# Side-chain replacements in a minibinder for a bacterial cupin

The binder covers a patchwork of strands and loops on a bacterial cupin type-2 domain-containing protein. This surface includes a proline-bearing loop, a cluster of aromatic side chains and the target's C-terminal tail. The 87-residue minibinder meets it with two helices and both ends of its chain.

Target sequence: MATALLCAGAGCARDSVLERASLGTHAVAGGKAVTRVEVQRLTLPPGFKAGPHTHPGPVVCYVTEGRILFQVKGQPARYYTAGQTIFEPASTPIERFDNDSSSAPATFIATYLLGDQDTELLHRLQ

Starting binder: QKEVEKLSSSELKEKFLETAEEVKEASKNIEITEDQEERLENVRSESAENEEPTQEQFVELIMLADEMGLDELKDRLNELAKNVIGV

The predicted pose of the binder on its target:
Amino acid sequence: MATALLCAGAGCARDSVLERASLGTHAVAGGKAVTRVEVQRLTLPPGFKAGPHTHPGPVVCYVTEGRILFQVKGQPARYYTAGQTIFEPASTPIERFDNDSSSAPATFIATYLLGDQDTELLHRLQ
Amino acid sequence: QKEVEKLSSSELKEKFLETAEEVKEASKNIEITEDQEERLENVRSESAENEEPTQEQFVELIMLADEMGLDELKDRLNELAKNVIGV
């Protein structure tokens, strides 16, 4: 027996729809015991090149403005623009995280998934 | 690959302010707008008050160096910015 529940009222029918869009799903290889989440807004000036680096935990970056050239070491580089999500795997060399625009900044929201022993957000490599 | 050591806050501030002074000196040899002059003075004075330069201050000074065609100073600032802009 099914009882249909109708949304009665002038503004209810159209305002109650939840809309979802996936921006990606990423495996965390080996898992991570996450005890804290740090969220930052970062702006890369024109010509900024991060250089090789690693993170102790996974990082999810949501691009809000401009364009970022991202490359995991040993993999092809790819451009990311506003509305797209970049995933930096834990303990994995990142070769590029660059704004190669000569004149425009690029902005993104970085979410760091960190454990108790993670005192630094990243380690620069040479 | 070797891990690169991060500059201390005081070392970073010293190098930032030194480079900002070089931008100011270079600007005397080119024609800059009143807006650029004001922005340069603001970032220099505001960064001198901080223990460490902020990413917003790096972005502003780099944008000014870029607008003024000071490519060497822009590149030096981008290298220093790696100490504050951690991706």

All structures and outcomes here are computed rather than measured, so the effects on binding may be mistaken. Each variant is built on and compared with the template, the best design up to that point.

## E3R

Glu3, in the binder's N-terminal loop, rests against the target's His123 and hydrogen-bonds to it. With arginine here, the prediction is essentially unchanged. Arg3 keeps both interactions, which suggests that charge matters little at this spot.

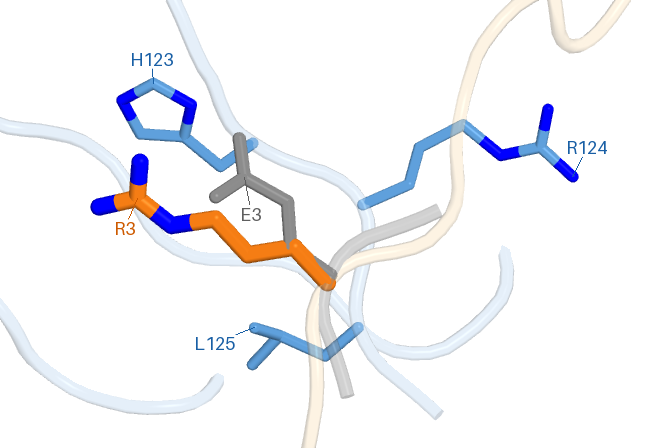
E3R beside the target's His123, Arg124 and Leu125, with the old side chain gray, the new one orange and target residues blue. In every panel, a dashed line is a polar contact in that particular model; the text follows the consensus of the predictions, so the two can differ.

## I62L/N78R

Ile62, on binder helix 3, touches the target's Pro45. Asn78, on helix 4, hydrogen-bonds to the target's Pro46 backbone and lies against Phe48.

The pair comes out behind in the prediction. Leu62 still meets Pro45, but Arg78 trades Phe48 for Gly47, and the binder's Lys74 loses hold of Pro46 and Ser102. The long arginine may disturb the fit, though either replacement could be responsible.

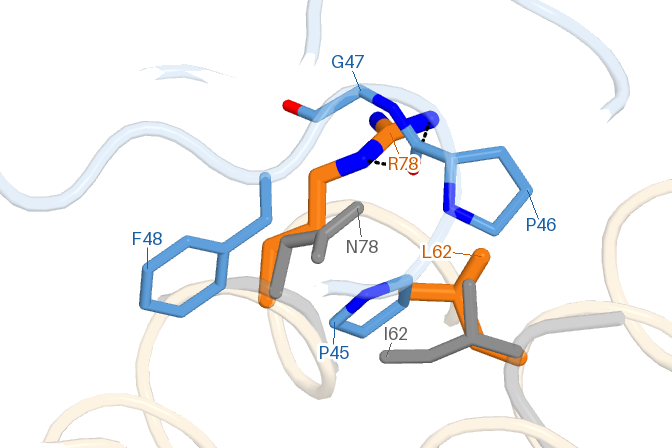
I62L/N78R with the target's Pro45, Pro46, Gly47 and Phe48.

## K2L

The binder's Lys2 forms a backbone-to-backbone hydrogen bond with the target's Gln126. Leucine scores about level with the template. The bond survives, as expected of an interaction that needs no side chain.

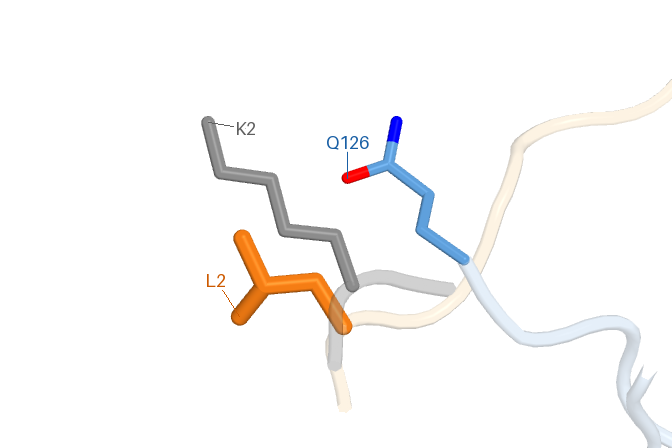
K2L next to the target's Gln126.

## E3A

Alanine removes the part of Glu3 that touches and hydrogen-bonds to the target's His123. The modelled interface holds steady. Ala3 merely brushes Arg124 and Leu125, so the His123 contact appears dispensable.

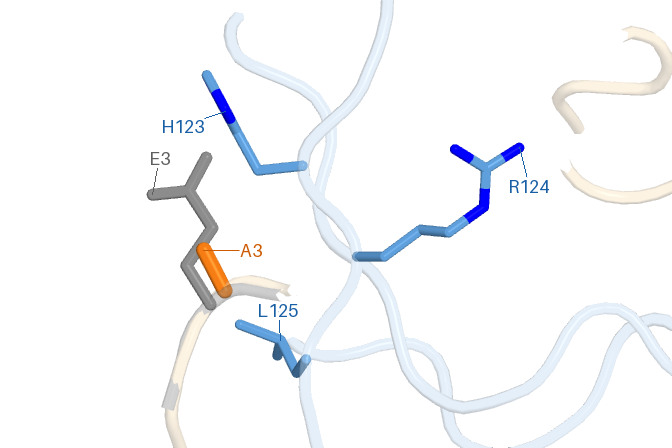
E3A with the target's His123, Arg124 and Leu125.

## K82E/V87Y

Lys82, on helix 4, lies against the target's Phe48, Ala50 and similarly charged Arg124. The binder's last residue, Val87, nestles among the target's Leu44, His53, Phe97 and Phe108, while its backbone bonds to His55.

This variant scores far below the template, and no reliable binding arrangement emerges. Tyrosine may be too large for the valine's pocket, but its effect cannot be separated from the charge reversal.

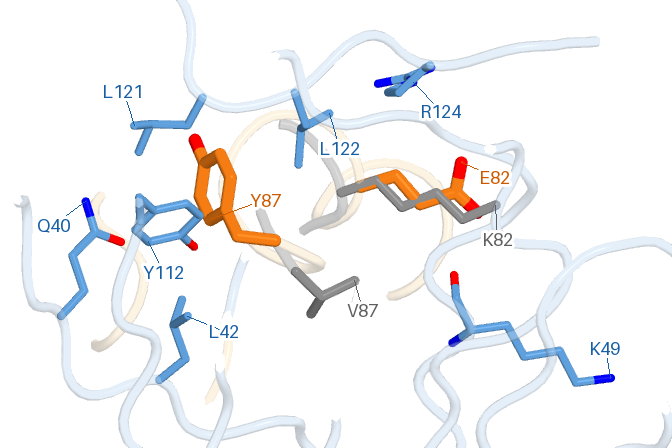
K82E/V87Y with target residues including Lys49, Tyr112, Leu122 and Arg124.

## A81Q/V87D

Ala81, on helix 4, touches the target's Phe48, while Val87 occupies the aromatic pocket. The modelled interface deteriorates sharply, leaving the binder's placement uncertain. Burying aspartate among hydrophobic groups is generally costly, and glutamine needs more room than alanine, so either could contribute.

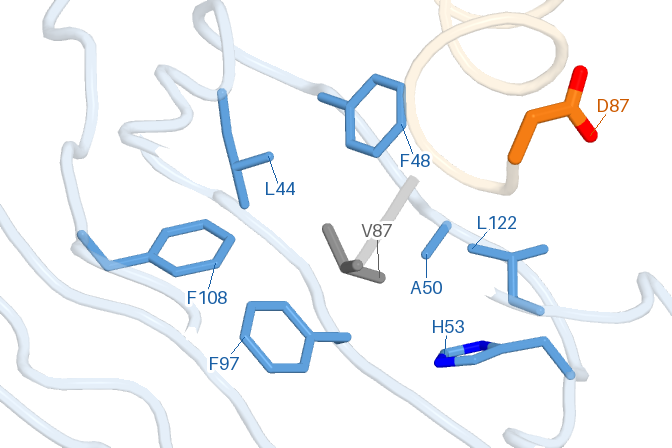
V87D, laid onto the template's pose, among the target's Leu44, Phe48, His53, Phe97 and Phe108.

## K82W

Tryptophan replaces the binder's Lys82 beside the target's Phe48, Ala50 and Arg124. The variant is predicted to bind more weakly.

Trp82 bonds to the Ala50 backbone, reaches His53 and Leu122, and ends the clash of charges with Arg124, but it leaves Phe48. That loss may outweigh the gains, although the contacts give no clear answer.

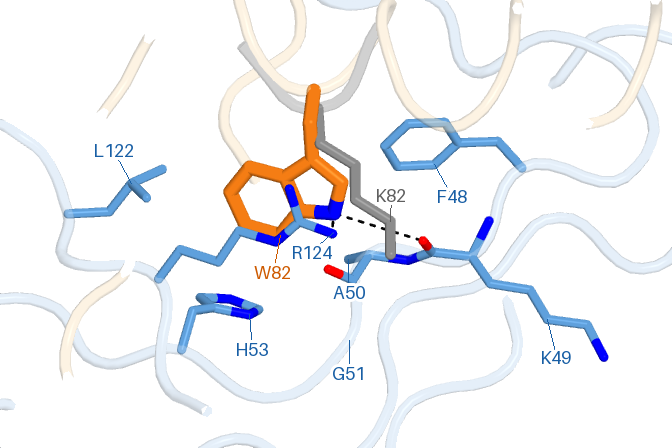
K82W with target residues including Phe48, Ala50, His53, Leu122 and Arg124.

## V4I

The binder's Val4 lies along the target's Arg124, Leu125 and Gln126, pairing backbones with Arg124. Isoleucine makes no appreciable difference to the prediction. It keeps the same contacts, so its extra carbon seems to fit without adding anything useful.

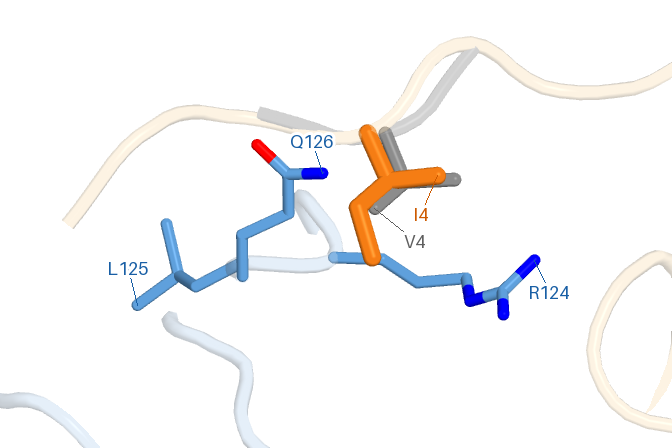
V4I along the target's Arg124, Leu125 and Gln126.

## A81Q

Here glutamine alone replaces Ala81, the binder's small contact with the target's Phe48. The variant falls far behind in the prediction and has no dependable docked position.

Helix 4 probably sits too close to the ring to admit a longer, polar side chain. This replacement could by itself account for the A81Q/V87D result, leaving the effect of Asp87 unknown.

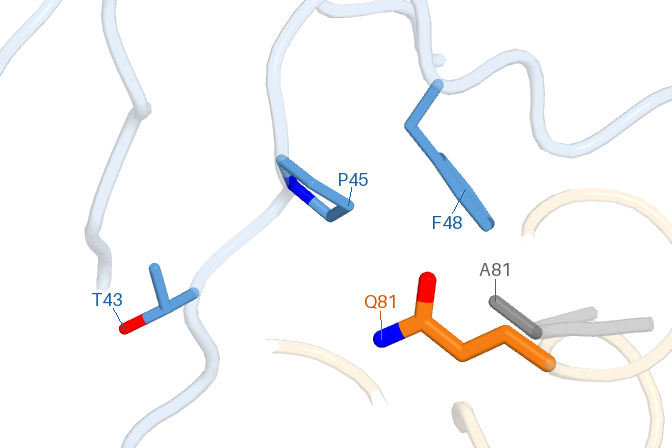
A81Q near the target's Thr43, Pro45 and Phe48.

## G86A

Gly86, in the binder's C-terminal loop, hydrogen-bonds through its backbone to the target's Tyr112. Alanine comes out ahead in the prediction, and G86A joins the template.

The bond remains, and the new methyl group meets the target's Leu121. The gain plausibly comes from this hydrophobic contact, perhaps helped by a less floppy backbone.

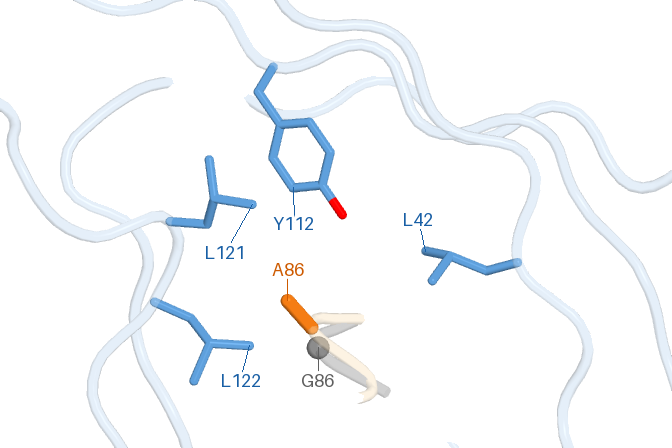
G86A with the target's Leu42, Tyr112, Leu121 and Leu122.

## I62Q

The binder's Ile62, which leans on the target's Pro45, becomes glutamine. This scores below the template.

Gln62 still reaches Pro45, but the binder's Met63 and Lys74 come away from Pro46, and Lys74 loses its bond to Ser102. New polar contacts with the target's Glu120 and Lys49 apparently do not compensate. Isoleucine's branched, nonpolar shape may seat the helices better.

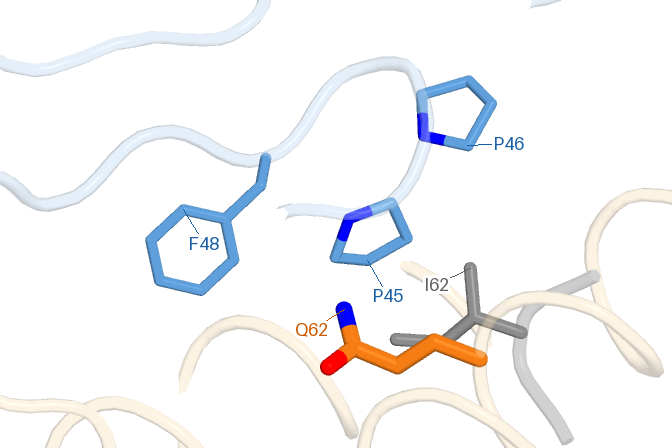
I62Q beside the target's Pro45, Pro46 and Phe48.

## D66N

Asp66, on helix 3, only grazes the target's Ser102 and Ser103. With asparagine, the modelled interface improves greatly, and the replacement is carried forward.

Asn66 settles against the target's Pro46 and bonds to the Ser102 backbone, as the binder's Lys74 gives up its own bond there. A neutral amide can donate a hydrogen bond and is easier to bury than a carboxylate, which probably explains the gain.

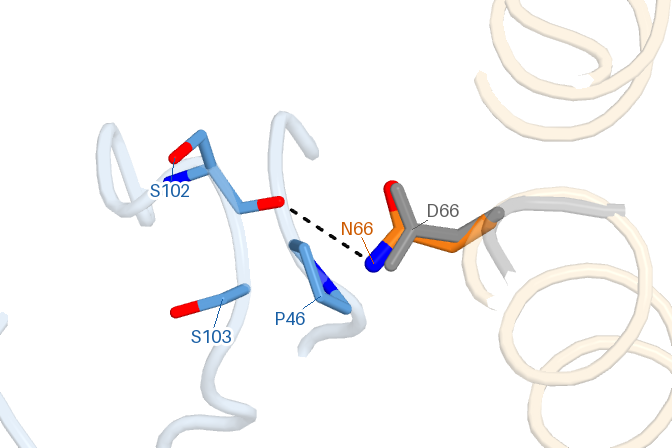
D66N with the target's Pro46, Ser102 and Ser103.

## N78Q/A86P

The binder's Asn78 holds the target's Pro46 backbone and Phe48, while Ala86 bonds to Tyr112 and touches Leu121 and Leu122. Together, glutamine and proline are predicted to bind much more weakly.

Gln78 keeps its partners, and Pro86 exchanges Leu122 for Leu42. Elsewhere, the binder's Asn66 leaves Pro46 and Ala81 leaves Phe48, despite new backbone bonds to Arg124. A longer amide or a rigid proline could each shift the fit.

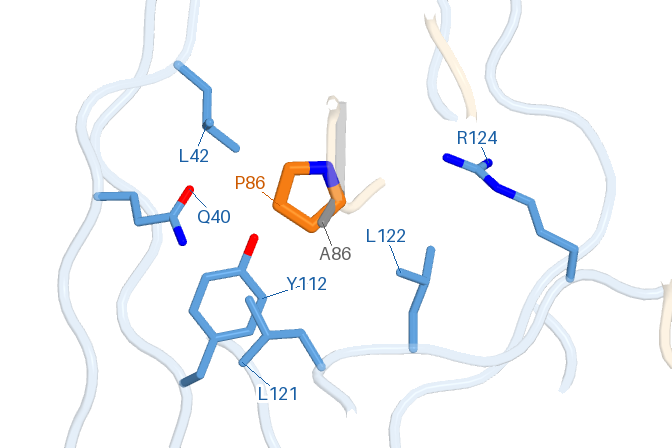
N78Q/A86P, showing position 86 with target residues including Leu42, Tyr112, Leu121 and Leu122.

## E3I/N83D

Glu3 contacts the target's His123, and Asn83, on binder helix 4, is just within reach of the target's Arg124. The double replacement scores above the template, so both are kept.

Ile3 touches His123 without a hydrogen bond, while Asp83 forms a salt bridge with Arg124. Given the indifference of position 3 so far, the salt bridge is the likelier cause, but neither replacement is tested alone.

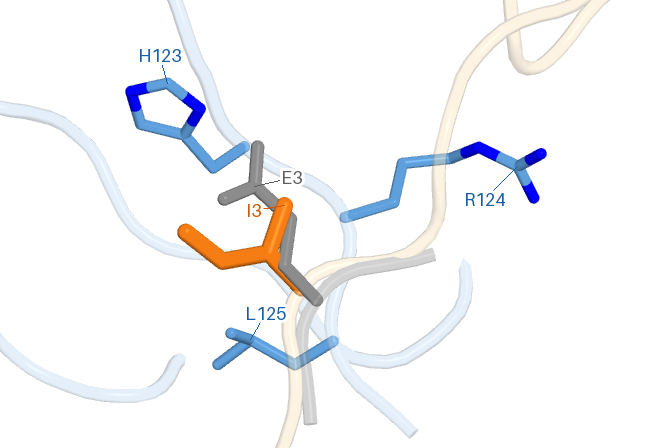
E3I/N83D, showing position 3 with the target's His123, Arg124 and Leu125.

## I3Y

The binder's new Ile3, resting on the target's His123, becomes tyrosine. The prediction hardly moves, and isoleucine stays. Tyr3 also reaches Leu125, but extra contact here seems to be worth little.

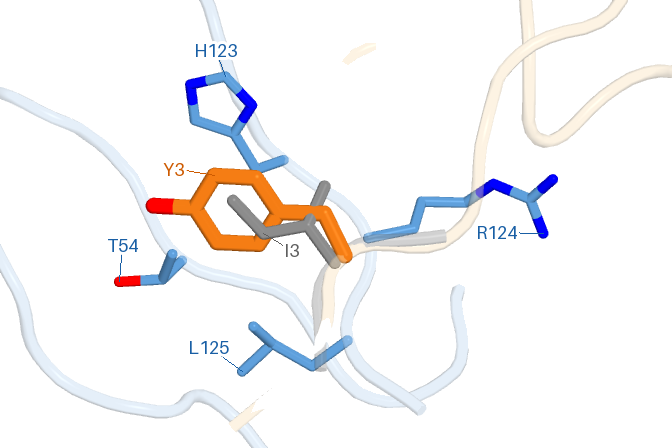
I3Y with the target's Thr54, His123, Arg124 and Leu125.

## Q1I/V87F

The binder's Gln1 touches the target's Leu125, and Val87 now sits among Ala50, His53, Phe97 and Phe108. With both replaced, the modelled interface deteriorates markedly.

Ile1 keeps its contact, whereas Phe87 loses Phe108 and picks up Phe48 and Leu122. The binder's Ala86 parts from Leu121, and its Gln55 from Leu42 and Thr43. An oversized ring is a reasonable suspect, though Ile1 cannot be cleared.

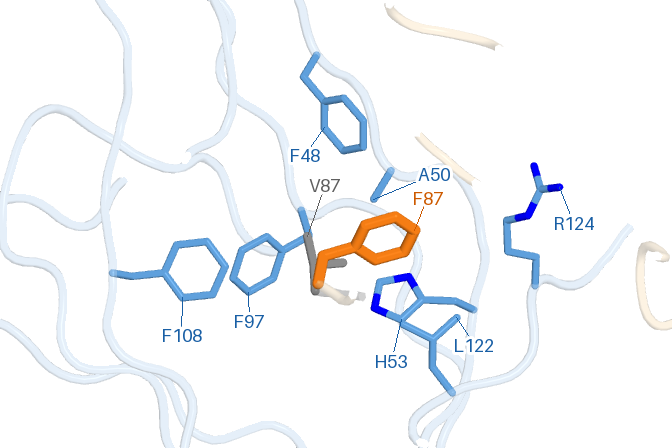
Q1I/V87F, showing position 87 with target residues including Phe48, His53, Phe97 and Phe108.

## I3R/N78F

Arginine replaces Ile3 beside the target's His123, and phenylalanine replaces Asn78 beside Pro46 and Phe48. The result is far behind in the prediction.

Arg3 hydrogen-bonds to His123. Phe78 touches Pro45, Gly47 and Phe48 but cannot bond to Pro46, and the binder's Asn66 and Ala81 lose their Pro46 and Phe48 contacts. Since arginine was tolerated at position 3 earlier, Phe78 is the more probable cause.

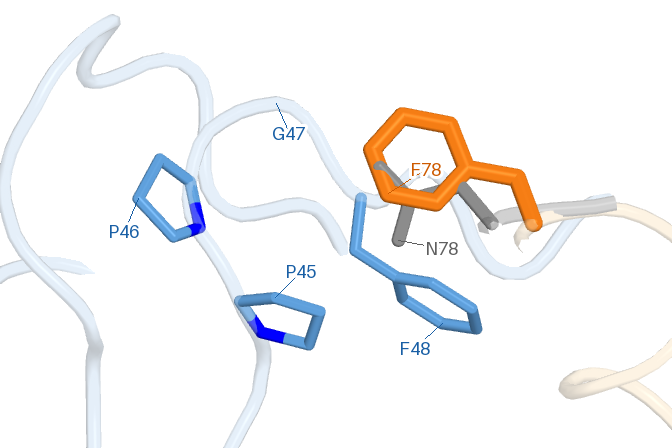
I3R/N78F, showing position 78 with the target's Pro45, Pro46, Gly47 and Phe48.

## N78D

Aspartate keeps the shape of the binder's Asn78, which bonds to the target's Pro46 backbone and touches Phe48. The variant is predicted to bind more weakly.

Asp78 retains Phe48 but loses the bond, having no side-chain donor, and the Asn66 and Ala81 contacts slip again. Variants with the longer donors arginine and glutamine also fell behind, albeit with other replacements, so length may matter too.

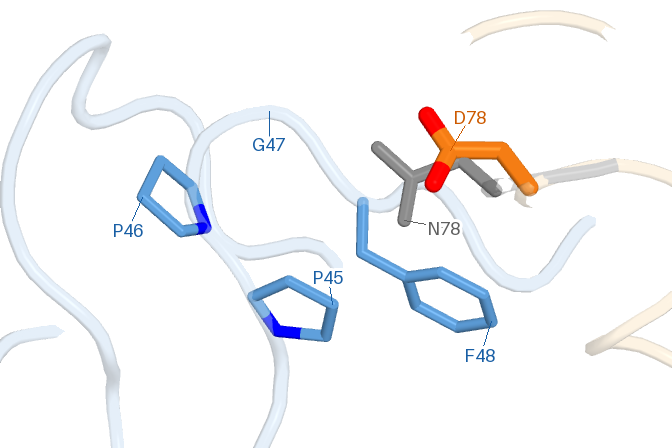
N78D with the target's Pro45, Pro46, Gly47 and Phe48.

## What this target wants from a binder

The best design combines E3I, D66N, N83D and G86A. It scores far above the starting binder, and its interface is predicted with confidence.

Final binder: QKIVEKLSSSELKEKFLETAEEVKEASKNIEITEDQEERLENVRSESAENEEPTQEQFVELIMLANEMGLDELKDRLNELAKDVIAV

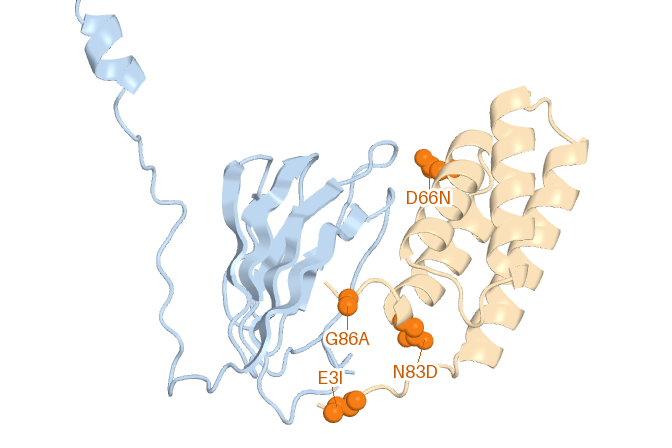
The final complex, with the target pale blue, the binder pale orange and side chains that differ from the start as orange spheres.

The predictions favor a close fit around the target's Pro45, Pro46 and Phe48. On the binder, that means nonpolar isoleucine at 62, small alanine at 81, and asparagines at 66 and 78 that hydrogen-bond to the target's backbone. Aspartate fares worse at both asparagine positions, and glutamine is best avoided at 62 and 81.

Toward the binder's C-terminus, the models prefer alanine to glycine at 86, against the target's Leu121, and lysine to tryptophan at 82. Aspartate at 83 probably helps by pairing with the target's Arg124. Valine remains the safest choice at 87 in the aromatic pocket, although its alternatives were only tried alongside other replacements.

The binder's residues 2 to 4 follow the target's tail largely through backbone hydrogen bonds and tolerate the side chains tried. Across this surface, added bulk brings no predicted benefit unless it is as modest as the methyl at 86, and the models reward compact side chains with well-matched partners.